A phenylalanine, set between a lysine and a tyrosine on one strand, marks this site on the target, a DUF3006 domain-containing protein from Bacillota. The binder is an antibody Fv. Every structure and binding outcome here is computed, and none is measured.

Target sequence: MESMKQLVIDRLDGKYAICTDSDQKFYAIELPEVPQGAKAGSVLRITDEGELQLDVEATQRRQQGPQGKRGGQKR

Starting design: VH: QVQLVQSGAEVKKPGASVKLSCKASGFTLSSYIISWVRQAPGQGLEWMGEIYSGSGKTNYAQKFQGRVTITADTSTSTAYMELSSLRSEDTAVYYCARLNVYRDGFRFGIAGVIFDSWGQGTLVTVSS VL: DIQMTQSPSSLSASVGDKVTITCHASQGIYNLLAWYQQKPGKAPKPLIYAASSLQSGVPSRFSGGGSGADYTLTISSLQPEDFATYYCQQIGSSPDTFGQGTKVEIK

Backbone model:
Amino acid sequence: MESMKQLVIDRLDGKYAICTDSDQKFYAIELPEVPQGAKAGSVLRITDEGELQLDVEATQRRQQGPQGKRGGQKR
Amino acid sequence: QVQLVQSGAEVKKPGASVKLSCKASGFTLSSYIISWVRQAPGQGLEWMGEIYSGSGKTNYAQKFQGRVTITADTSTSTAYMELSSLRSEDTAVYYCARLNVYRDGFRFGIAGVIFDSWGQGTLVTVSS
Amino acid sequence: DIQMTQSPSSLSASVGDKVTITCHASQGIYNLLAWYQQKPGKAPKPLIYAASSLQSGVPSRFSGGGSGADYTLTISSLQPEDFATYYCQQIGSSPDTFGQGTKVEIK
Repeated sequence: MESMKQLVIDRLDGKYAICTDSDQKFYAIELPEVPQGAKAGSVLRITDEGELQLDVEATQRRQQGPQGKRGGQKR
Repeated sequence: QVQLVQSGAEVKKPGASVKLSCKASGFTLSSYIISWVRQAPGQGLEWMGEIYSGSGKTNYAQKFQGRVTITADTSTSTAYMELSSLRSEDTAVYYCARLNVYRDGFRFGIAGVIFDSWGQGTLVTVSS
Repeated sequence: DIQMTQSPSSLSASVGDKVTITCHASQGIYNLLAWYQQKPGKAPKPLIYAASSLQSGVPSRFSGGGSGADYTLTISSLQPEDFATYYCQQIGSSPDTFGQGTKVEIK
């Protein structure tokens, strides 16, 4: 069984969503093929059937970023 | 055999319009984007616009917006470009070209694009 | 609009020389870059797509490289038929834009 491939949307412009995979390879995806609700920073996964899906959990983890303690008090 | 055959040379006066044709053979026109690219004497290549031949959707370079109209007739496998309000600066060879898409990894992923087939070019001369 | 700037605008070289042409984009273009060869009186001929992939039938002495905003076309050993003008093109952002061309002349 092949492992599921994930893509991160780097940029959407008027024609393509520009994405990267875990190997740092770039892909352009035509906008009608992009799952609804996806935007820059969204994580997409490719299913075993070859379809694109928005990976909501992975997107949320990536959007959390570093723990948001801005005041480096104990620094 | 993929081929794009363009209409013959045109001589026009300033203010006139020209409509050029580009007949496709060896592929299904409605499945491809056709672009028009021009080249003034001694100059480089200049992209004018494109048509998604199946849907009729067009995109034009801002420089030509309002003067250029690109159309496609899939029943005759022919794309057209019309340029209006001609000036002497519009003297150029006009090419049609087919955009080819290379996919990699999965069916939606575009890894590369290139104009892989070009028409022979049509000289349009605009002079008094 | 993404501007494409080629260097040099022209060069003179001898048969057998290594030739390198550069193409600079005004912003990153994600390897959505093509190279074309054009001889006088003829339509451009496709050489390279995706920055480094050779079009079918193109001799292996041609190679492409680079990433981000900076790309190269290299001819490893110039042949008589390679004297031509070369254009880069970005196709990732509308409008599509070409570099101004690099003329490779016989020395």

Numbering runs sequentially along each chain, not by an antibody scheme. Binder residues are called heavy or light. Each design is compared with the incumbent, the best so far, which is initially the starting design.

## Design 1: Aromatics in CDR-L1

Problem: Light Tyr30 packs against target Arg11, Ile18 and Phe26, while light Leu32 grazes target Ile18 and Ala28. What follows from light Tyr30 to Phe with light Leu32 to Trp?

Solution: The pair is predicted to impair binding and is dropped. No reliable pose emerges. The lost hydroxyl or the bulky indole could be responsible.

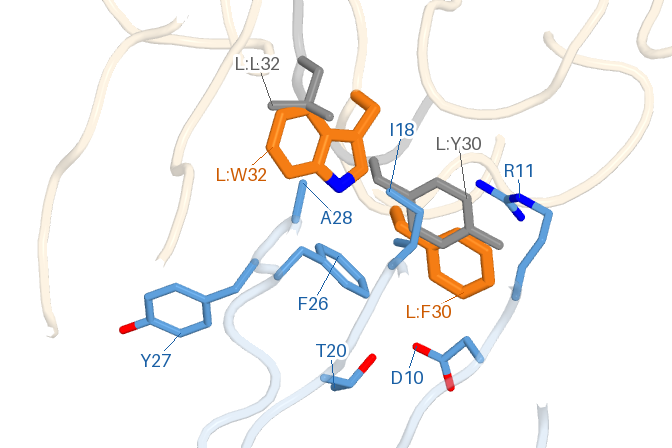
Light Tyr30 to Phe and Leu32 to Trp near target Arg11, Ile18 and Phe26, with old side chains gray, new ones orange and target residues blue. In every panel, a dashed line is a polar contact in that particular model; only those that persist from model to model count as bonds in the text.

## Design 2: Two CDR-H3 hydrophobes

Problem: Heavy Phe106 rests on target Leu7, Tyr27, Ile29, Ile46 and Leu52. Heavy Ile110 packs against target Tyr16, Ala28 and Glu30, with a backbone-to-backbone hydrogen bond to Ala28. How do heavy Phe106 to Asn and heavy Ile110 to Val fare?

Solution: This design is predicted to bind worse, so the incumbent stays. Its placement is uncertain. Both edits remove nonpolar surface, a plausible cost on a hydrophobic patch.

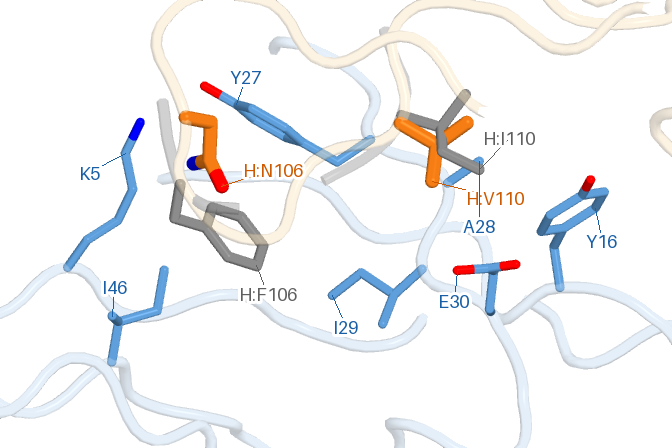
Heavy Phe106 to Asn and Ile110 to Val, with target Tyr27, Ala28, Ile29 and Ile46.

## Design 3: Heavy position 103

Problem: Heavy Arg103 in CDR-H3 forms a salt bridge with target Glu30. What does heavy Arg103 to Ser do?

Solution: The edit is predicted to weaken binding and is discarded. The complex has no dependable pose. Serine is short and neutral, so losing the charge pair is the likely cause.

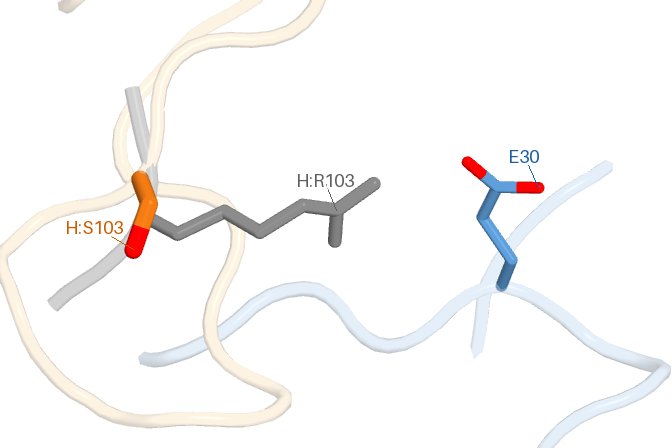
Heavy Arg103 to Ser, with target Glu30.

## Design 4: Heavy position 52

Problem: Heavy Tyr52 in CDR-H2 only brushes target Lys15. What comes of heavy Tyr52 to His?

Solution: Predicted binding is essentially unchanged, and the incumbent remains. Histidine makes no consistent target contact, suggesting that the tyrosine's light touch contributes little.

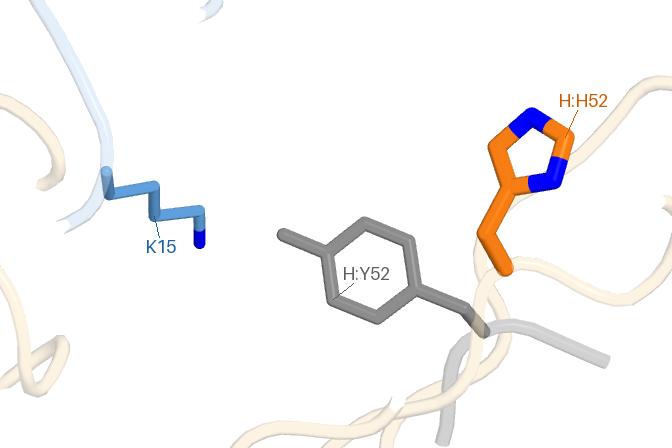
Heavy Tyr52 to His, with target Lys15.

## Design 5: An edit in each chain

Problem: Heavy Phe106 covers the patch around target Leu7 and Ile29, and light Tyr30 meets target Arg11, Ile18 and Phe26. What about heavy Phe106 to Asp with light Tyr30 to Ser?

Solution: The combination is predicted to destabilize the complex and is set aside. No clear pose results. Two packing rings vanish and a charge is offered to a greasy surface, though the effects cannot be separated.

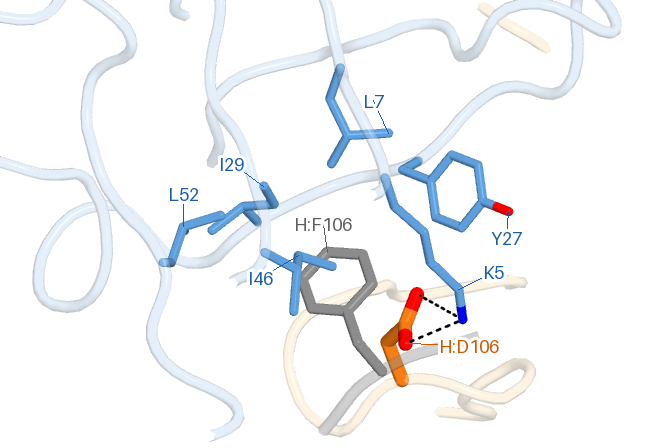
Heavy Phe106 to Asp, with target Leu7, Tyr27, Ile29, Ile46 and Leu52.

## Design 6: Light position 30

Problem: Light Tyr30 lies against target Arg11, Ile18 and Phe26. How does light Tyr30 to Ile compare?

Solution: It is predicted to bind more weakly, and tyrosine stays. The binding geometry is unresolved. Isoleucine is hydrophobic but lacks the reach, flat face and hydroxyl that may suit this mixed surface.

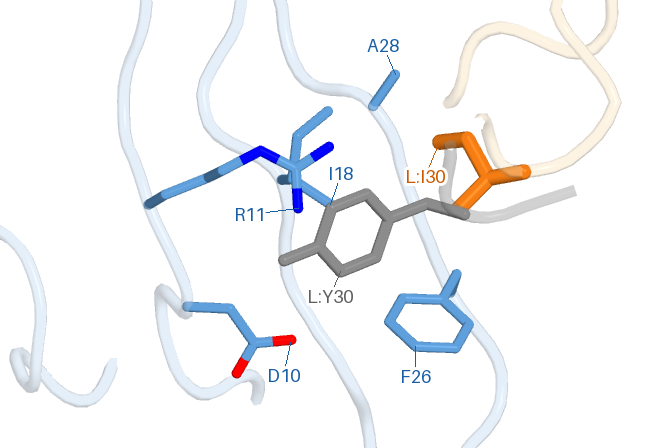
Light Tyr30 to Ile, with target Arg11, Ile18 and Phe26.

## Design 7: Heavy position 107

Problem: Heavy Arg107 in CDR-H3 makes a salt bridge with target Glu51. What is the effect of heavy Arg107 to Val?

Solution: The design is predicted to bind about as well as the incumbent, which is retained. Valine has no steady target contact, while neighboring heavy Phe108 gains packing on target Ile46 and loses it on Glu33. The bridge may be worth little, or the repacking may offset its loss.

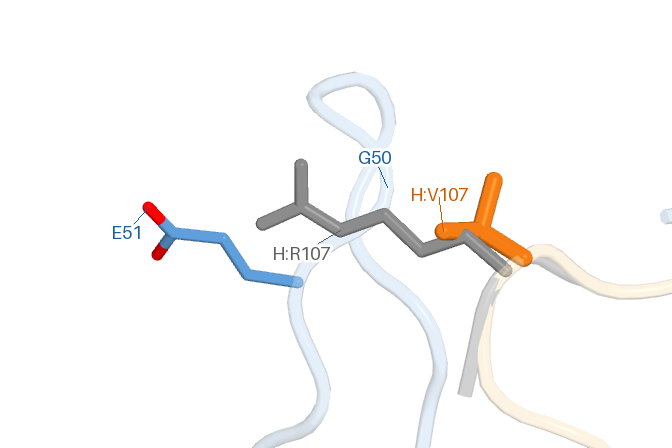
Heavy Arg107 to Val, with target Gly50 and Glu51.

## Design 8: Trading side chains

Problem: Heavy Ile110 sits against target Tyr16, Ala28 and Glu30, and light Tyr30 against target Arg11, Ile18 and Phe26. What happens with heavy Ile110 to Tyr and light Tyr30 to Ile?

Solution: The exchange is predicted to impair binding and is not kept. It yields no trustworthy pose. The light edit is unfavorable alone, so the heavy edit's effect remains unknown.

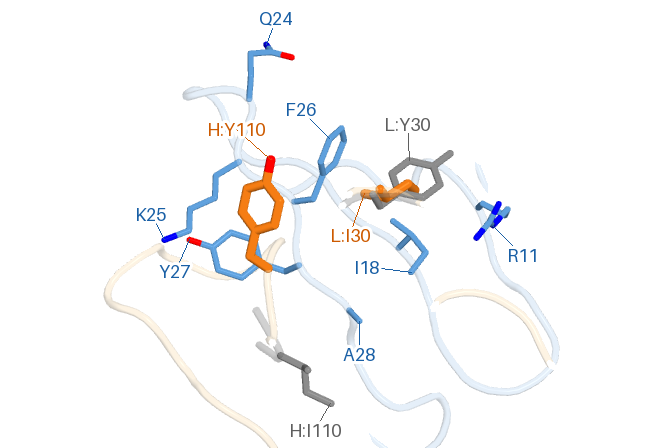
Light Tyr30 to Ile and heavy Ile110 to Tyr, laid onto the earlier design's pose, with target Arg11, Ile18, Phe26 and Ala28.

## Design 9: Two hydroxyls

Problem: Heavy Ile110 packs beside its backbone bond to target Ala28, and light Gly92 in CDR-L3 skims target Asp13 and Tyr16. Where do heavy Ile110 to Thr and light Gly92 to Ser lead?

Solution: Together they are predicted to weaken binding, leaving the incumbent in place. The pose is uncertain. Threonine may pack less well, or serine may crowd a spot suited to glycine.

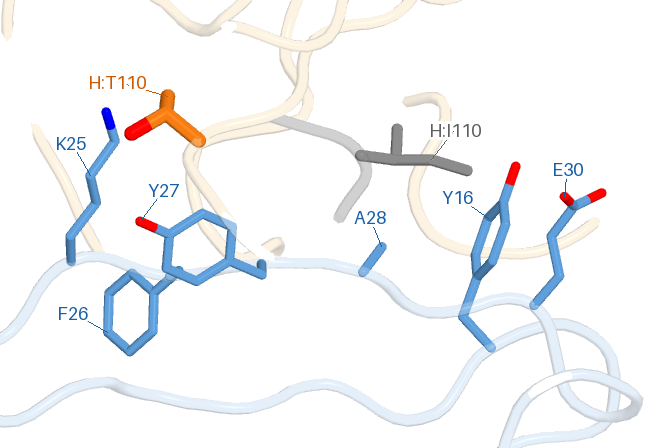
Heavy Ile110 to Thr, laid onto the earlier design's pose, with target Tyr16, Ala28 and Glu30.

## Design 10: Valine in CDR-L1

Problem: Light Tyr30 spans target Arg11, Ile18 and Phe26. What does light Tyr30 to Val bring?

Solution: This variant is predicted to bind worse and is dropped. It cannot be placed reliably. Like isoleucine, valine probably covers too little of the surface that tyrosine reaches.

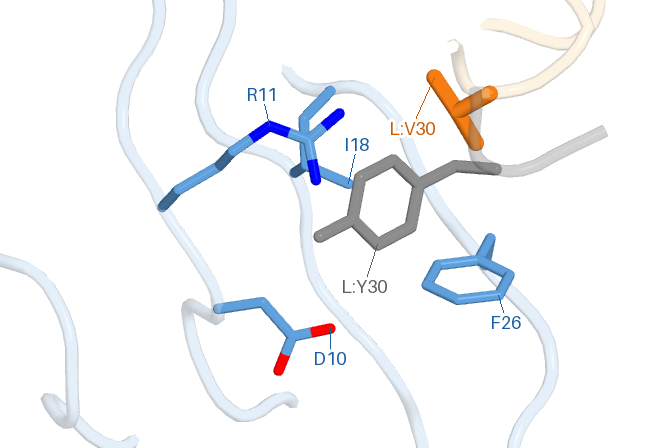
Light Tyr30 to Val, with target Arg11, Ile18 and Phe26.

## Design 11: Heavy position 104

Problem: Heavy Asp104 in CDR-H3 forms a salt bridge with target Lys25. How does heavy Asp104 to Glu fare?

Solution: The edit is predicted to strengthen binding greatly, and this design becomes the incumbent. Glutamate keeps the bridge and also packs against Lys25. Its extra methylene probably lets the charges meet comfortably while the side chains lie together.

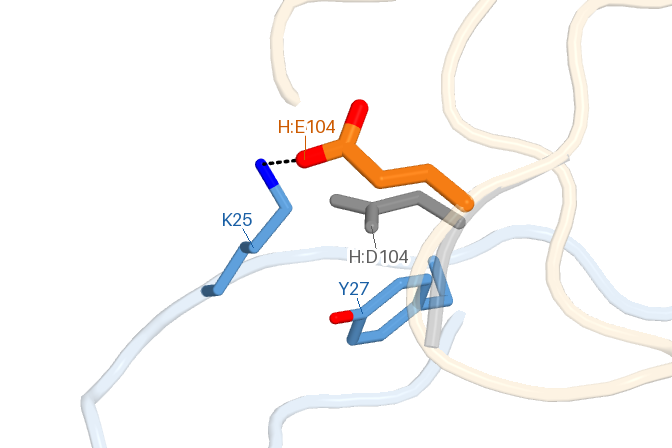
Heavy Asp104 to Glu, with target Lys25 and Tyr27.

## Design 12: Two light loops

Problem: In the new incumbent, light Tyr30 packs on target Asp10, Arg11, Ile18 and Phe26, while light Gly92 grazes target Arg11, Asp13, Tyr16 and Ile18. What follows from light Tyr30 to Asn with light Gly92 to Asp?

Solution: The pair is predicted to destabilize the complex severely and is discarded. No credible pose remains. Losing the ring and adding an acid near target Asp13 could both contribute.

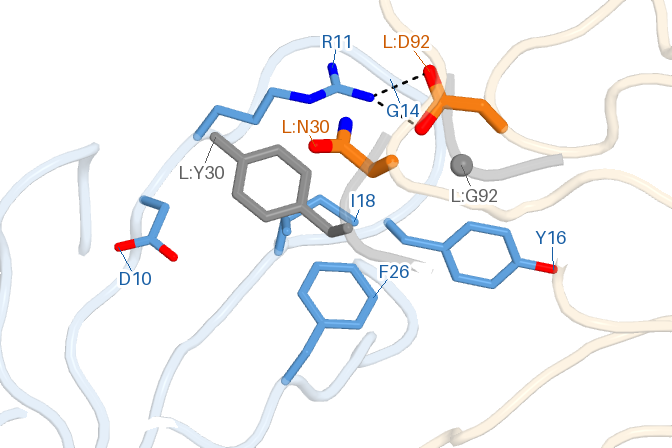
Light Tyr30 to Asn and Gly92 to Asp, with target Asp10, Arg11, Tyr16, Ile18 and Phe26.

## Design 13: Heavy position 50

Problem: Heavy Glu50 in CDR-H2 makes a salt bridge with target Lys15. What does heavy Glu50 to Gln do?

Solution: The design is predicted to bind more weakly, so glutamate stays. Glutamine hardly reaches Lys15. Light Ser94 gains a backbone hydrogen bond to target Asp13, and light Tyr30 loses its packing on target Asp10. Since glutamine is similar in size, the missing charge probably explains the result.

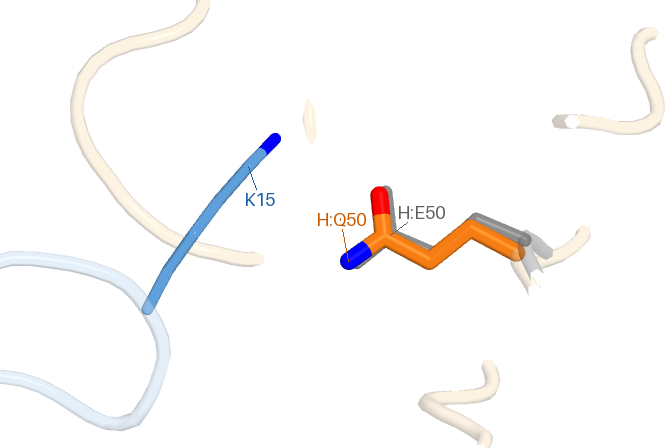
Heavy Glu50 to Gln, with target Lys15.

## Design 14: Either side of light Tyr30

Problem: Light Gly28 brushes target Arg11, and light Leu32 makes only glancing contact with target Ile18 and Ala28. What comes of light Gly28 to Tyr with light Leu32 to Phe?

Solution: The pair is predicted to improve binding and joins heavy Glu104 in the incumbent. Light Tyr28 forms a backbone hydrogen bond with target Arg11, and light Phe32 packs on target Ile18, Phe26, Tyr27 and Ala28. Light Asn31 gains packing on target Phe26, while heavy Ile110 loses it on target Tyr16. Fuller coverage of the strands may explain the gain, but neither edit is tested alone.

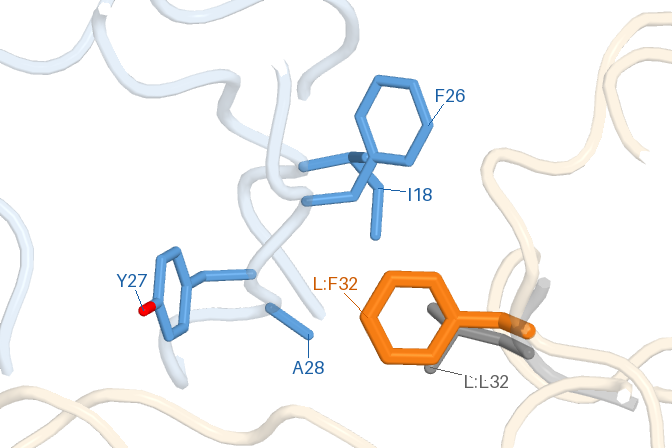
Light Leu32 to Phe, with target Ile18, Phe26, Tyr27 and Ala28.

## Design 15: Serine in CDR-L1

Problem: Light Tyr30, now between new aromatic neighbors, still packs on target Asp10, Arg11, Ile18 and Phe26. How does light Tyr30 to Ser compare?

Solution: The edit is predicted to impair binding and is not kept. Serine hydrogen-bonds to Arg11 and touches Phe26, but no longer packs on Asp10 or Ile18. A small polar group apparently cannot replace the ring's coverage.

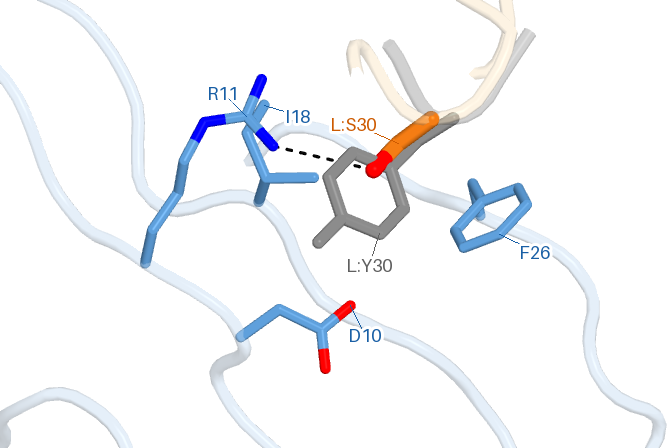
Light Tyr30 to Ser, with target Asp10, Arg11, Ile18 and Phe26.

## What this target wants

Design 14 is the overall best, carrying heavy Asp104 to Glu, light Gly28 to Tyr and light Leu32 to Phe. It is predicted to bind far more tightly than the starting design, with a confidently modelled interface.

Final design: VH: QVQLVQSGAEVKKPGASVKLSCKASGFTLSSYIISWVRQAPGQGLEWMGEIYSGSGKTNYAQKFQGRVTITADTSTSTAYMELSSLRSEDTAVYYCARLNVYREGFRFGIAGVIFDSWGQGTLVTVSS VL: DIQMTQSPSSLSASVGDKVTITCHASQYIYNFLAWYQQKPGKAPKPLIYAASSLQSGVPSRFSGGGSGADYTLTISSLQPEDFATYYCQQIGSSPDTFGQGTKVEIK

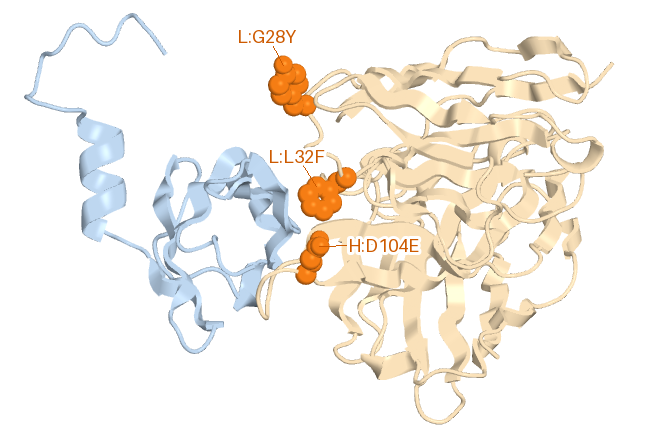
The final complex, with the target pale blue, the binder pale orange and side chains that differ from the start as orange spheres.

The predictions favor aromatic cover around target Ile18 and Phe26: tyrosine at light 30 and phenylalanine at light 32, the latter supported only alongside light Tyr28. Heavy Phe106 covers the hydrophobic patch around target Ile29, and heavy Ile110 lies at target Ala28. Both seem worth keeping, though they are edited only in pairs.

The predictions also favor matched charges: heavy Glu50 for target Lys15, heavy Arg103 for target Glu30, and glutamate over aspartate at heavy 104 for target Lys25. Heavy 52 and 107 tolerate the edits tried.

They disfavor smaller, nonaromatic residues at light 30 and neutral ones at heavy 50 or 103. On the weaker evidence of paired edits, they also argue against polar residues at heavy 106 and against replacing light Gly92.